Student: How does an antibody grip a surface where positive and negative side chains surround an exposed hydrophobic patch? That is the problem at this site on bovine active breakpoint cluster region-related protein (ABR).

The target is: VKISVVTKRERSKVPYIVRQCVEEVEKRGIEEVGIYRISGVATDIQALKAVFDANNKDILLMLSDMDINAIAGTLKLYFRELPEPLLTDRLYPAFMEGIALSDPAAKENCMMHLLRSLPDPNLITFLFLLEHLKRVAEKEPVNKMSLHNLATVFGPTLLRPSEVESKAHLTSAADIWSHDVMAQVQVLLYYLQHPPISF

The starting Fv is: VH: EVQLVQSGGGLVKPGGSLRLSCAASGFTFSDYYMNWVRQAPGKGLEWVSDISYSGDYTYYADSVKGRFTISRDNAKNSLYLQMNSLRAEDTAVYYCAREDYYGSYYDAFDIWGQGTMVTVSS VL: DIQMTQSPSSVSASIGDRVTITCRASQSISSYLNWYQQKPGKAPKLLIYAASSLQSGVPSRFSGSGSGTYFTLTISSLQAEDFAVYFCQQSYSTPYTFGGGTKVDIK

Co-folded model of the target and the binder:
């Protein structure tokens, strides 16, 4: 389900699953070594995702009892399974061009313009996630997660080419991952290092 | 100085229309969601409507849905509330308010206009 | 819609007193709770956002706490300028809703 449909249905600016997973990680995962990098148990992740998808009354009880790495995994799964990536597939070529710019002022102008080009639900959810990831990285001495580590985890998850573009570009799975993955990481890393001041 | 300056209130009969305006200065207007909040005389605060950065997404309290239209003109740094089919219960001071993102994105109203009185009475 | 129940509706207190105002939500709103101060004839002023974060320029005698469904605003040492009405407000989902207000009168 598209993020804009979810936020309209929920009458909120950020999807409930995103808000709840982030809140739980803030409460008891901020000092977890390897948070977001360590995989939670796959069946727990799928079970929690299913409970969110069904809007089950047991969500809060499940959250309080569940391993924090499974909650982090559920958040990652949510973004990975969006029918369109958070940063949209339409803007994917523009993000790839923008991050490749060599002039720092031109790059900043382009990258900030790209954020303003997102649909508002996508933008506000991305800013919510970005602020959370910054807070995680502030605790790196304890949790061992740098800005670069978080960008590696979330970059390819949030920014993907369209199905048509992937098909046209694909020669092998390994080639696609090595060509685009570094750039996807760099896009998210850029925003983590150069956060928007006003939005 | 960051400020919101309101205009457009007044006295109107039931079934009438008014348009409220809110002019922003001192900040990049297009970077903020904007809101209308009202307060009936001697009563508490009631959220009325908000509008997204681009103006493409709008939300309304049930009590005004279908009768009020929020809009913005980012080129003019201005927020509007078109109020149609006004009723006695719409009588209130109307405030525009900026939503702030103190890095938390919890939708607090950090800058308010001075308020504009709307009186709906026969 | 999320109902916000605020108590007490009024309080009379002396300068220097500790004043505590409570706000309850009809469902969990996480930390999406803001506090405002309103003086007669004026627009509301943001005091606390995200349940416990102090807005810039607000005196440190104001503090907020809570999460989920139960929240408090505390004025640790009441001053003459704190005579006002105080409102909580949830920003968890639209319609954003306010508590009924608490009038603080100086004895």
């Amino acid at each position: 389900v598209k993020i804009s449909v979810v936020t309209k249905r929920e009458r909120s600016k950020v999807p409930y699953i995103v808000r709840q997973c982030v809140e739980e990680v803030e409460k008891r995962g901020i000092e977890e070594v390897g948070i977001y990098r360590i995989s939670g148990v796959a069946t727990d992740i799928q079970a929690l995702k299913a409970v969110f998808d069904a809007n089950n009354k047991d969500i809060l009880l499940m959250l309080s009892d569940m391993d924090i790495n499974a909650i982090a995994g559920t958040l990652k799964l949510y973004f990975r399974e969006l029918p369109e990536p958070l940063l949209t597939d339409r803007l994917y070529p523009a993000f790839m061009e923008g991050i490749a710019l060599s002039d720092p002022a031109a790059k900043e102008n382009c990258m900030m313009h790209l954020l303003r080009s997102l649909p508002d639900p996508n933008l506000i959810t991305f800013l919510f996630l970005l602020e959370h990831l910054k807070r995680v990285a502030e605790k790196e001495p304890v949790n061992k997660m740098s800005l670069h580590n978080l960008a590696t985890v979330f970059g390819p998850t949030l920014l993907r080419p369209s199905e048509v573009e992937s098909k046209a570009h694909l020669t092998s799975a390994a080639d696609i991952w090595s060509h685009d993955v570094m750039a996807q990481v760099q896009v998210l890393l850029y925003y983590l290092q150069h956060p928007p001041i006003s939005f | 100085e960051v400020q919101l300056v309101q205009s457009g209130g007044g006295l109107v009969k039931p079934g009438g229309s008014l348009r409220l305006s809110c002019a922003a200065s001192g900040f990049t207007f297009s970077d903020y969601y904007m809101n209308w909040v009202r307060q009936a005389p001697g009563k508490g605060l009631e959220w009325v409507s908000d509008i997204s950065y681009s103006g493409d997404y709008t939300y309304y309290a049930d009590s005004v849905k279908g009768r009020f239209t929020i809009s913005r003109d980012n080129a003019k740094n201005s927020l509007y509330l078109q109020m149609n089919s006004l009723r006695a219960e719409d009588t209130a001071v109307y405030y525009c308010a900026r939503e702030d993102y103190y890095g938390s994105y919890y939708d607090a109203f950090d800058i308010w206009g001075q308020g504009t009185m709307v009186t709906v009475s026969s | 819609d999320i109902q916000m129940t605020q108590s007490p509706s009024s309080v009379s207190a002396s300068i220097g007193d500790r004043v505590t105002i409570t706000c309850r939500a009809s469902q969990s709103i996480s930390s999406y709770l803001n506090w405002y101060q309103q003086k007669p004839g004026k627009a509301p002023k943001l005091l606390i956002y995200a349940a416990s974060s102090l807005q810039s320029g607000v005196p440190s005698r104001f503090s907020g706490s809570g999460s989920g469904t139960y929240f408090t605003l505390t004025i640790s040492s009441l001053q003459a300028e704190d005579f006002a009405v105080y409102f909580c407000q949830q920003s968890y989902s639209t319609p954003y809703t306010f508590g009924g207000g608490t009038k603080v009168d100086i004895k």

Tutor: It must pair charges while covering nonpolar surface. All structures and outcomes here are computed predictions, unverified by measurement. H: and L: mark the binder's heavy and light chains, each numbered sequentially; unprefixed residues are the target's. Initially, H:D50, H:E99 and H:D107 form salt bridges with K13, CDR-H2 hydrogen-bonds to D120, and tyrosines cover L123, I124 and L127.

Student: What is your verdict on L:S93Q with L:P95Y: help, hindrance or neither?

Tutor: Probably a hindrance, as predicted. The original CDR-L3 residues graze R11, and the mutant has no reliable pose. Losing proline may loosen the loop. The starting design remains our template, the best so far.

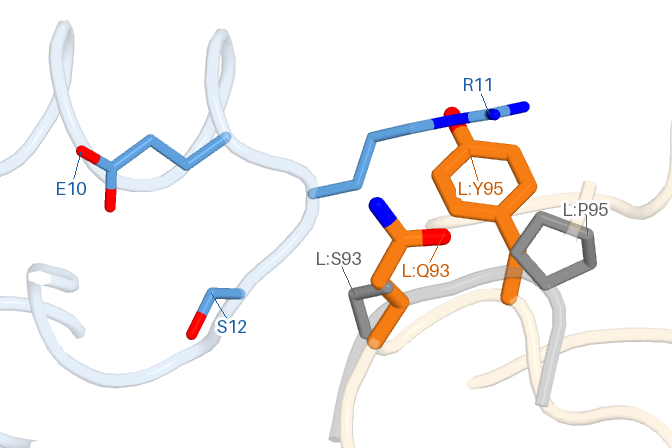
L:S93Q and L:P95Y near E10, R11 and S12, with old side chains gray, new ones orange and target residues blue. In every panel, a dashed line is a polar contact in that particular model; only those that persist from model to model count as bonds in the text.

Student: Is H:Y102L with H:G103S an upgrade?

Tutor: No, a predicted downgrade, so we drop it. Neither original CDR-H3 residue holds a steady contact, and the mutant's placement is uncertain, so contacts cannot explain the loss.

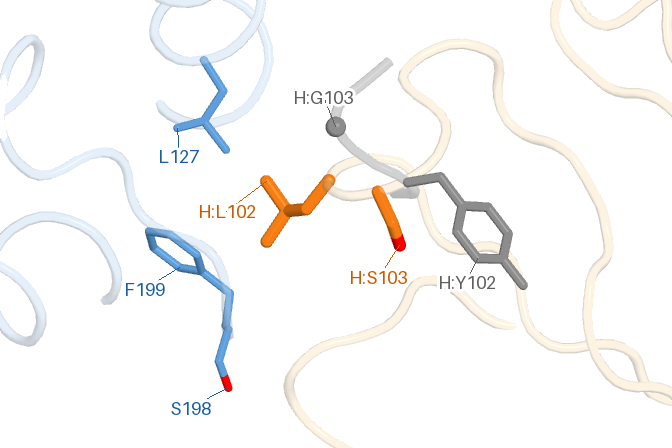
H:Y102L and H:G103S with L127, S198 and F199, the old binder overlaid on the new pose.

Student: How would you classify H:S104G: enhancing, neutral or detrimental?

Tutor: Strongly enhancing for predicted affinity, and it becomes the template. The serine only brushes F128, and glycine makes no lasting contact. Its flexibility may let CDR-H3 settle more comfortably.

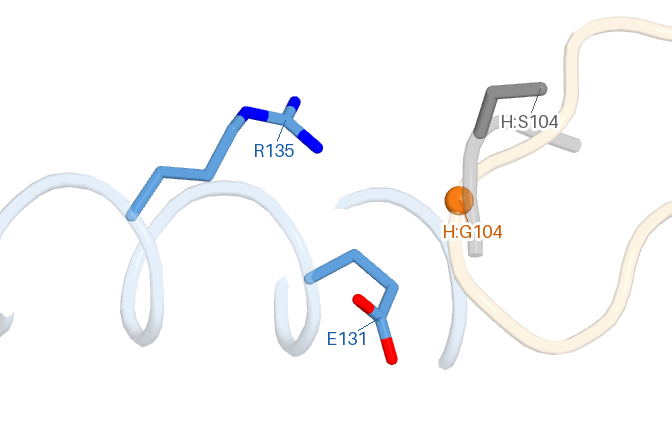
H:S104G near E131 and R135.

Student: Do H:D50Y, H:D56S and H:G103S help or hinder?

Tutor: They hinder greatly in the model, so the template stands. In CDR-H2, H:D50 pairs with K13, while H:D56 merely skims D120; H:G103 skims I197. No dependable pose emerges. Losing the salt bridge may contribute.

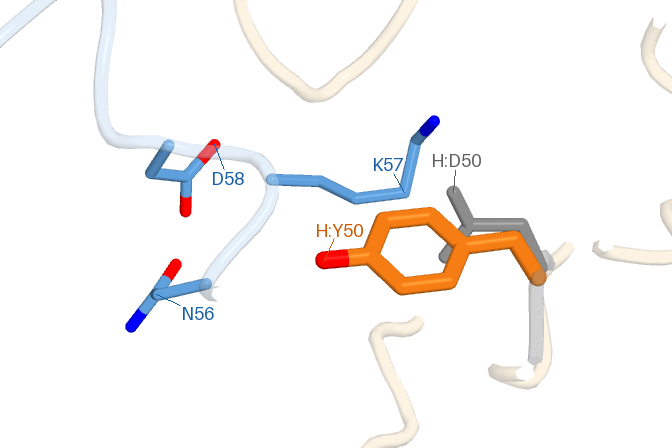
H:D50Y with N56, K57 and D58, the old binder overlaid on the new pose.

Student: Does H:Y53W with H:E99Y improve on the template?

Tutor: No, it is a large predicted downgrade. H:Y53 in CDR-H2 lies against D120, L123 and I124, and H:E99 in CDR-H3 pairs with K13. The mutant cannot be placed reliably; extra bulk, lost charge or both could be responsible.

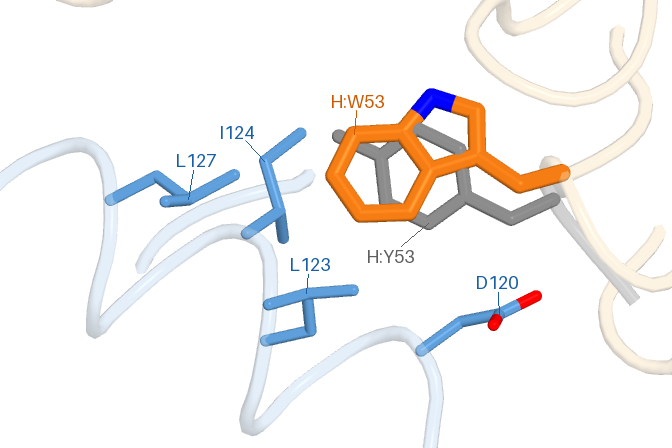
H:Y53W near D120, L123, I124 and L127.

Student: How do you class H:S54R alone?

Tutor: Severely detrimental to modelled binding, and not kept. This CDR-H2 serine hydrogen-bonds to D120 through backbone and side chain. Arginine substitutes a salt bridge and reaches the backbones of R116 and L118, but the H:D31 bridge to R116 disappears, as does some packing against L123 and L127. Those losses may outweigh the gains on this template.

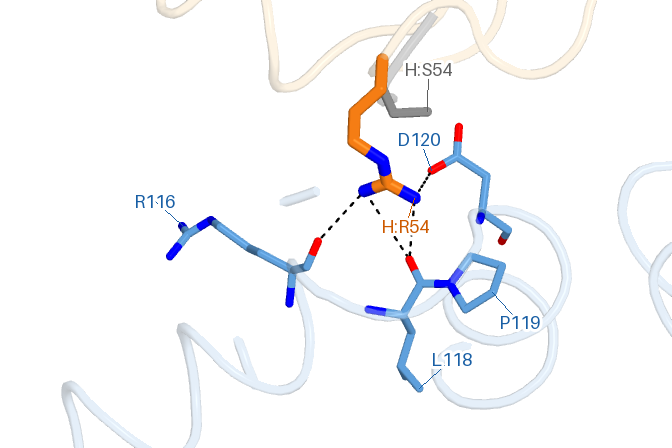
H:S54R near R116, L118, P119 and D120.

Student: Your verdict on H:D50Y with H:G104S?

Tutor: A major predicted hindrance, also discarded. It removes a salt bridge to K13 and reverses the helpful glycine mutation, leaving no trustworthy pose. Either change could hurt.

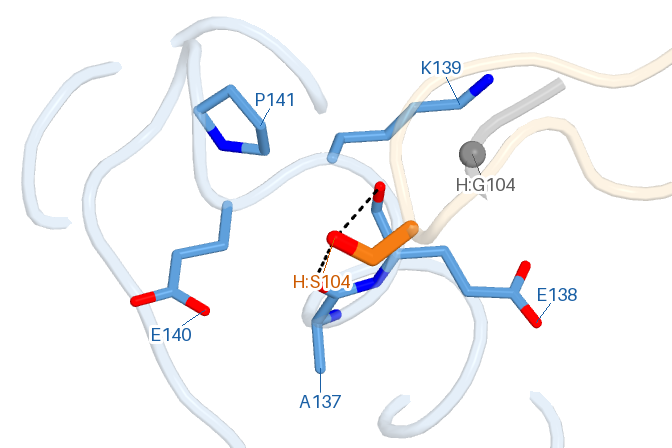
H:G104S with target residues A137 to P141, the old binder overlaid on the new pose.

Student: Would H:G103S with H:D107E be an upgrade?

Tutor: No, a steep computed downgrade, so the template stays. In CDR-H3, H:G103 lightly touches I197, and H:D107 now only grazes K13. With the mutant's pose unresolved, the cause is unclear.

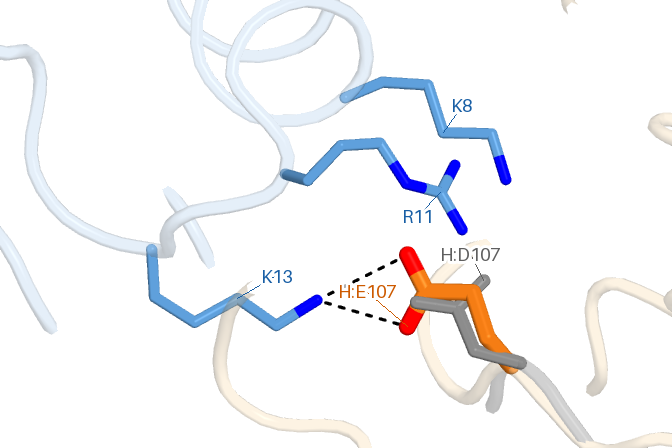
H:D107E with K8, R11 and K13, the old binder overlaid on the new pose.

Student: Classify H:D31S, H:D50Y and H:D107E together.

Tutor: Enhancing, by prediction, and all three enter the template. In CDR-H1, H:S31 trades the R116 salt bridge for packing against F199. H:Y50 lies against K13, while the longer H:E107 forms a salt bridge to it. Glutamate may replace the charge pairing that tyrosine removes, compensation the earlier H:D50Y mutants lack, though no mutation is isolated here.

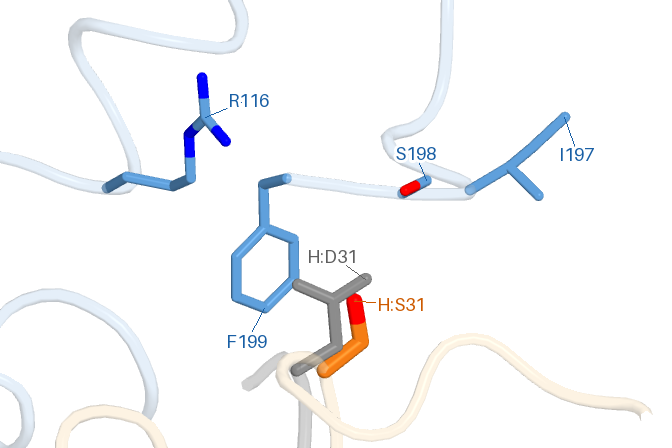
H:D31S near R116, I197, S198 and F199.

Student: Are H:Y59D, H:D100L, H:Y102P, H:G103S and L:S91Y a help, a hindrance or neither?

Tutor: A predicted help, and all five carry forward. In CDR-H2, H:D59 exchanges packing against K8 for a salt bridge with R11, although L:D1 loses its own. H:P102 meets F199 and H:S103 meets L127, plausibly covering the hydrophobic patch better. H:L100 in CDR-H3 has no steady contact, and L:Y91 in CDR-L3 just brushes R19. Credit belongs to the group.

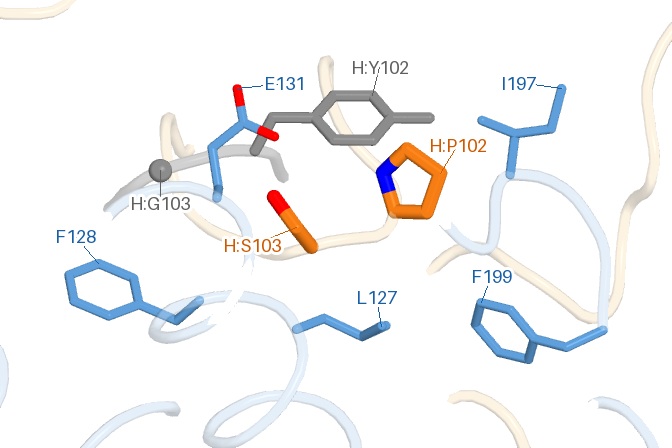
H:Y102P and H:G103S with L127, F128, E131 and F199, the old binder overlaid on the new pose.

Student: Is combining H:S54R, H:D56S and H:Y101T an upgrade?

Tutor: No, a sideways move in the model, and not adopted. H:R54 bridges to D120, this time keeping the backbone hydrogen bond, and H:S56 bonds to D120 too. However, H:Y57 stops packing there, and H:T101 in CDR-H3 loses a faint touch on E131. The changes may cancel.

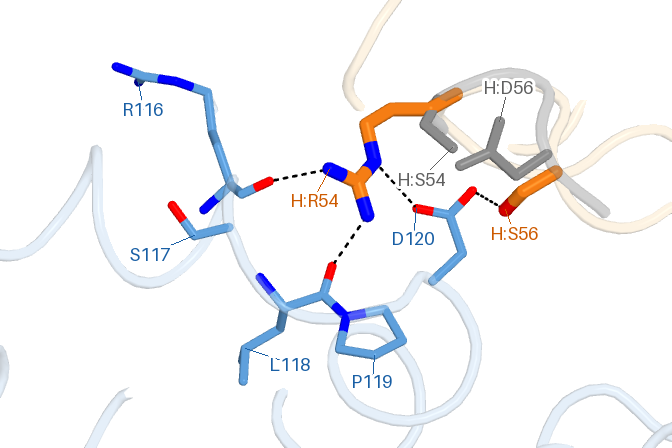
H:S54R and H:D56S near target residues R116 to D120.

Student: What class does H:D56S with L:T94I fall into?

Tutor: Neutral for predicted affinity, leaving the template unchanged. H:S56 skims D120 as the aspartate does. In CDR-L3, isoleucine keeps threonine's packing against R11 but loses its hydrogen bonds, which suggests they are dispensable.

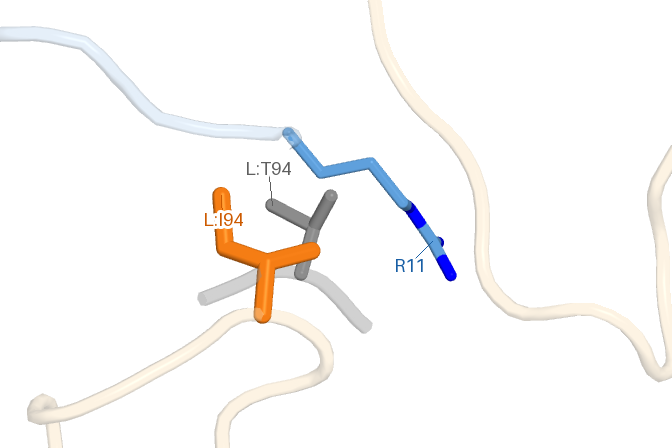
L:T94I beside R11.

Student: Does H:D56S alone help or hinder?

Tutor: Neither, really, says the prediction, so it is left out. Both side chains scarcely reach D120, consistent with a peripheral position.

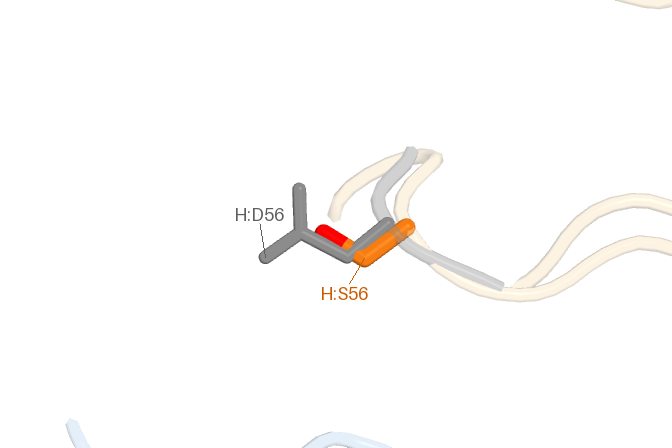
H:D56S, with no target residue close enough to draw.

Student: Do H:S54R, H:D56S and H:Y101V upgrade the template?

Tutor: No, the computed move is sideways, and the template holds. Arginine and serine again engage D120 while H:Y57 loses its packing. Valine, like threonine, finds no steady partner.

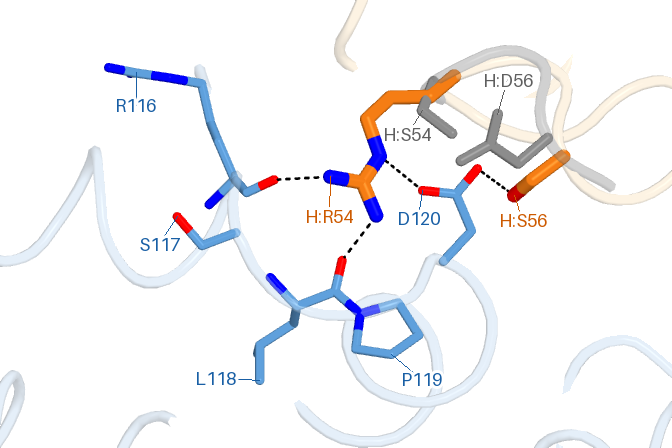
H:S54R and H:D56S beside R116, L118 and D120.

Student: How would you classify L:T94I alone?

Tutor: Slightly enhancing in the model, and it joins the template. Isoleucine rests against R11 without hydrogen bonds. Elsewhere, L:Y32 gains packing against E23, L:Y91 bonds through its backbone to R19, and L:Y92 exchanges Y16 for L60. The light chain may sit a little better, though the benefit does not show alongside H:D56S.

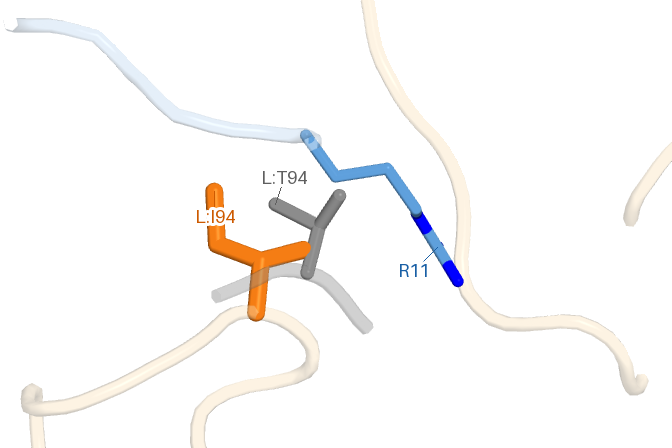
L:T94I next to R11.

Student: On this template, what is your verdict on H:S54R, H:D56S and H:Y101T?

Tutor: Neither help nor hindrance is predicted, so they stay out. New bonds to D120 and the backbones of R116 and L118 again accompany lost H:Y57 packing. Neither H:Y101 nor its replacement holds a contact.

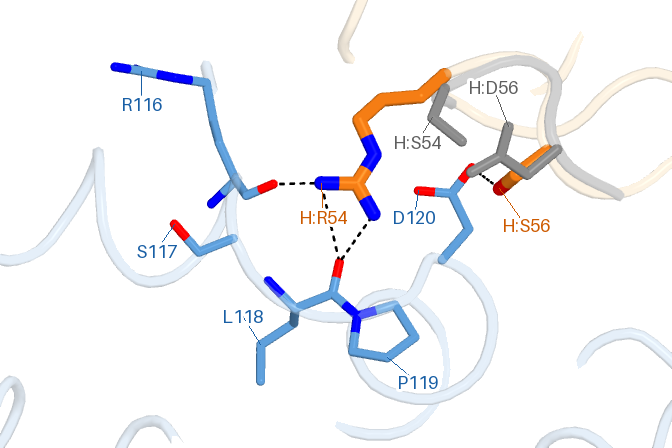
H:S54R and H:D56S with target residues R116 to D120.

Student: Is H:S103F with L:I94K an upgrade?

Tutor: No, a large predicted downgrade. Phenylalanine extends serine's L127 contact to L123 and F199, and lysine hydrogen-bonds to the R11 backbone. But the pose shifts, and CDR-H1 loses contacts with S198 and F199. The ring may be too bulky, or lysine may suit positive R11 poorly; this mutant cannot separate the two.

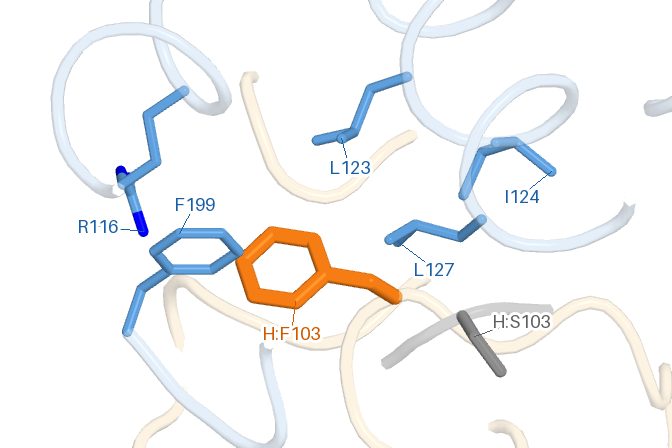
H:S103F with L123, L127 and F199, the old binder overlaid on the new pose.

Student: Which design comes out best overall?

Tutor: The template carrying H:D31S, H:D50Y, H:Y59D, H:D100L, H:Y102P, H:G103S, H:S104G, H:D107E, L:S91Y and L:T94I. It has a confidently modelled interface and is predicted to bind far better than the start.

Its sequence is: VH: EVQLVQSGGGLVKPGGSLRLSCAASGFTFSSYYMNWVRQAPGKGLEWVSYISYSGDYTDYADSVKGRFTISRDNAKNSLYLQMNSLRAEDTAVYYCARELYPSGYYEAFDIWGQGTMVTVSS VL: DIQMTQSPSSVSASIGDRVTITCRASQSISSYLNWYQQKPGKAPKLLIYAASSLQSGVPSRFSGSGSGTYFTLTISSLQAEDFAVYFCQQYYSIPYTFGGGTKVDIK

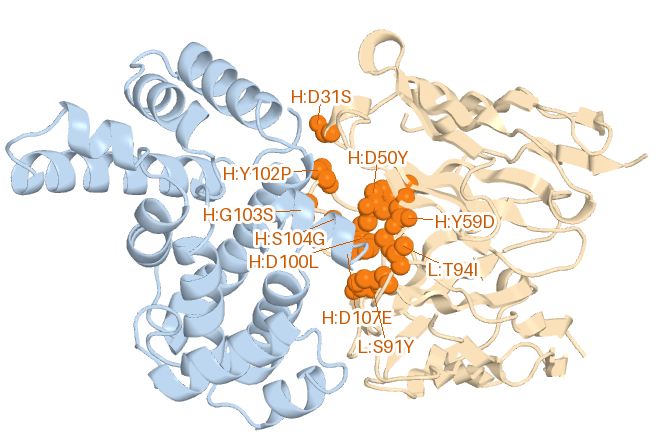
The final complex, with the target pale blue, the binder pale orange and side chains that differ from the start as orange spheres.

Student: So what does this target want from a binder?

Tutor: The predictions favor acids facing its basic residues: H:D59 at R11, H:E99 at K13, and H:E107, which ends up paired with R19. Small hydroxyls at H:S52 and H:S54 hydrogen-bond to D120. Tyrosines supply broad packing, with H:Y33 and H:Y50 against K13, H:Y53 over L123, I124 and F199, H:Y105 around F128, and L:Y32 against R19 and E23. Glycine at H:G104 gives the clearest single gain, apparently through loop shape, while nonpolar L:I94 adds a little.

They argue against removing an acid near K13 without a replacement, and against combining bulky H:F103 with positive L:K94. H:S54R is at best neutral in company, despite its added bonds. Above all, they favor judging mutations in context, since H:D50Y, H:G103S and H:D107E each appear in much poorer mutants as well as in the best design.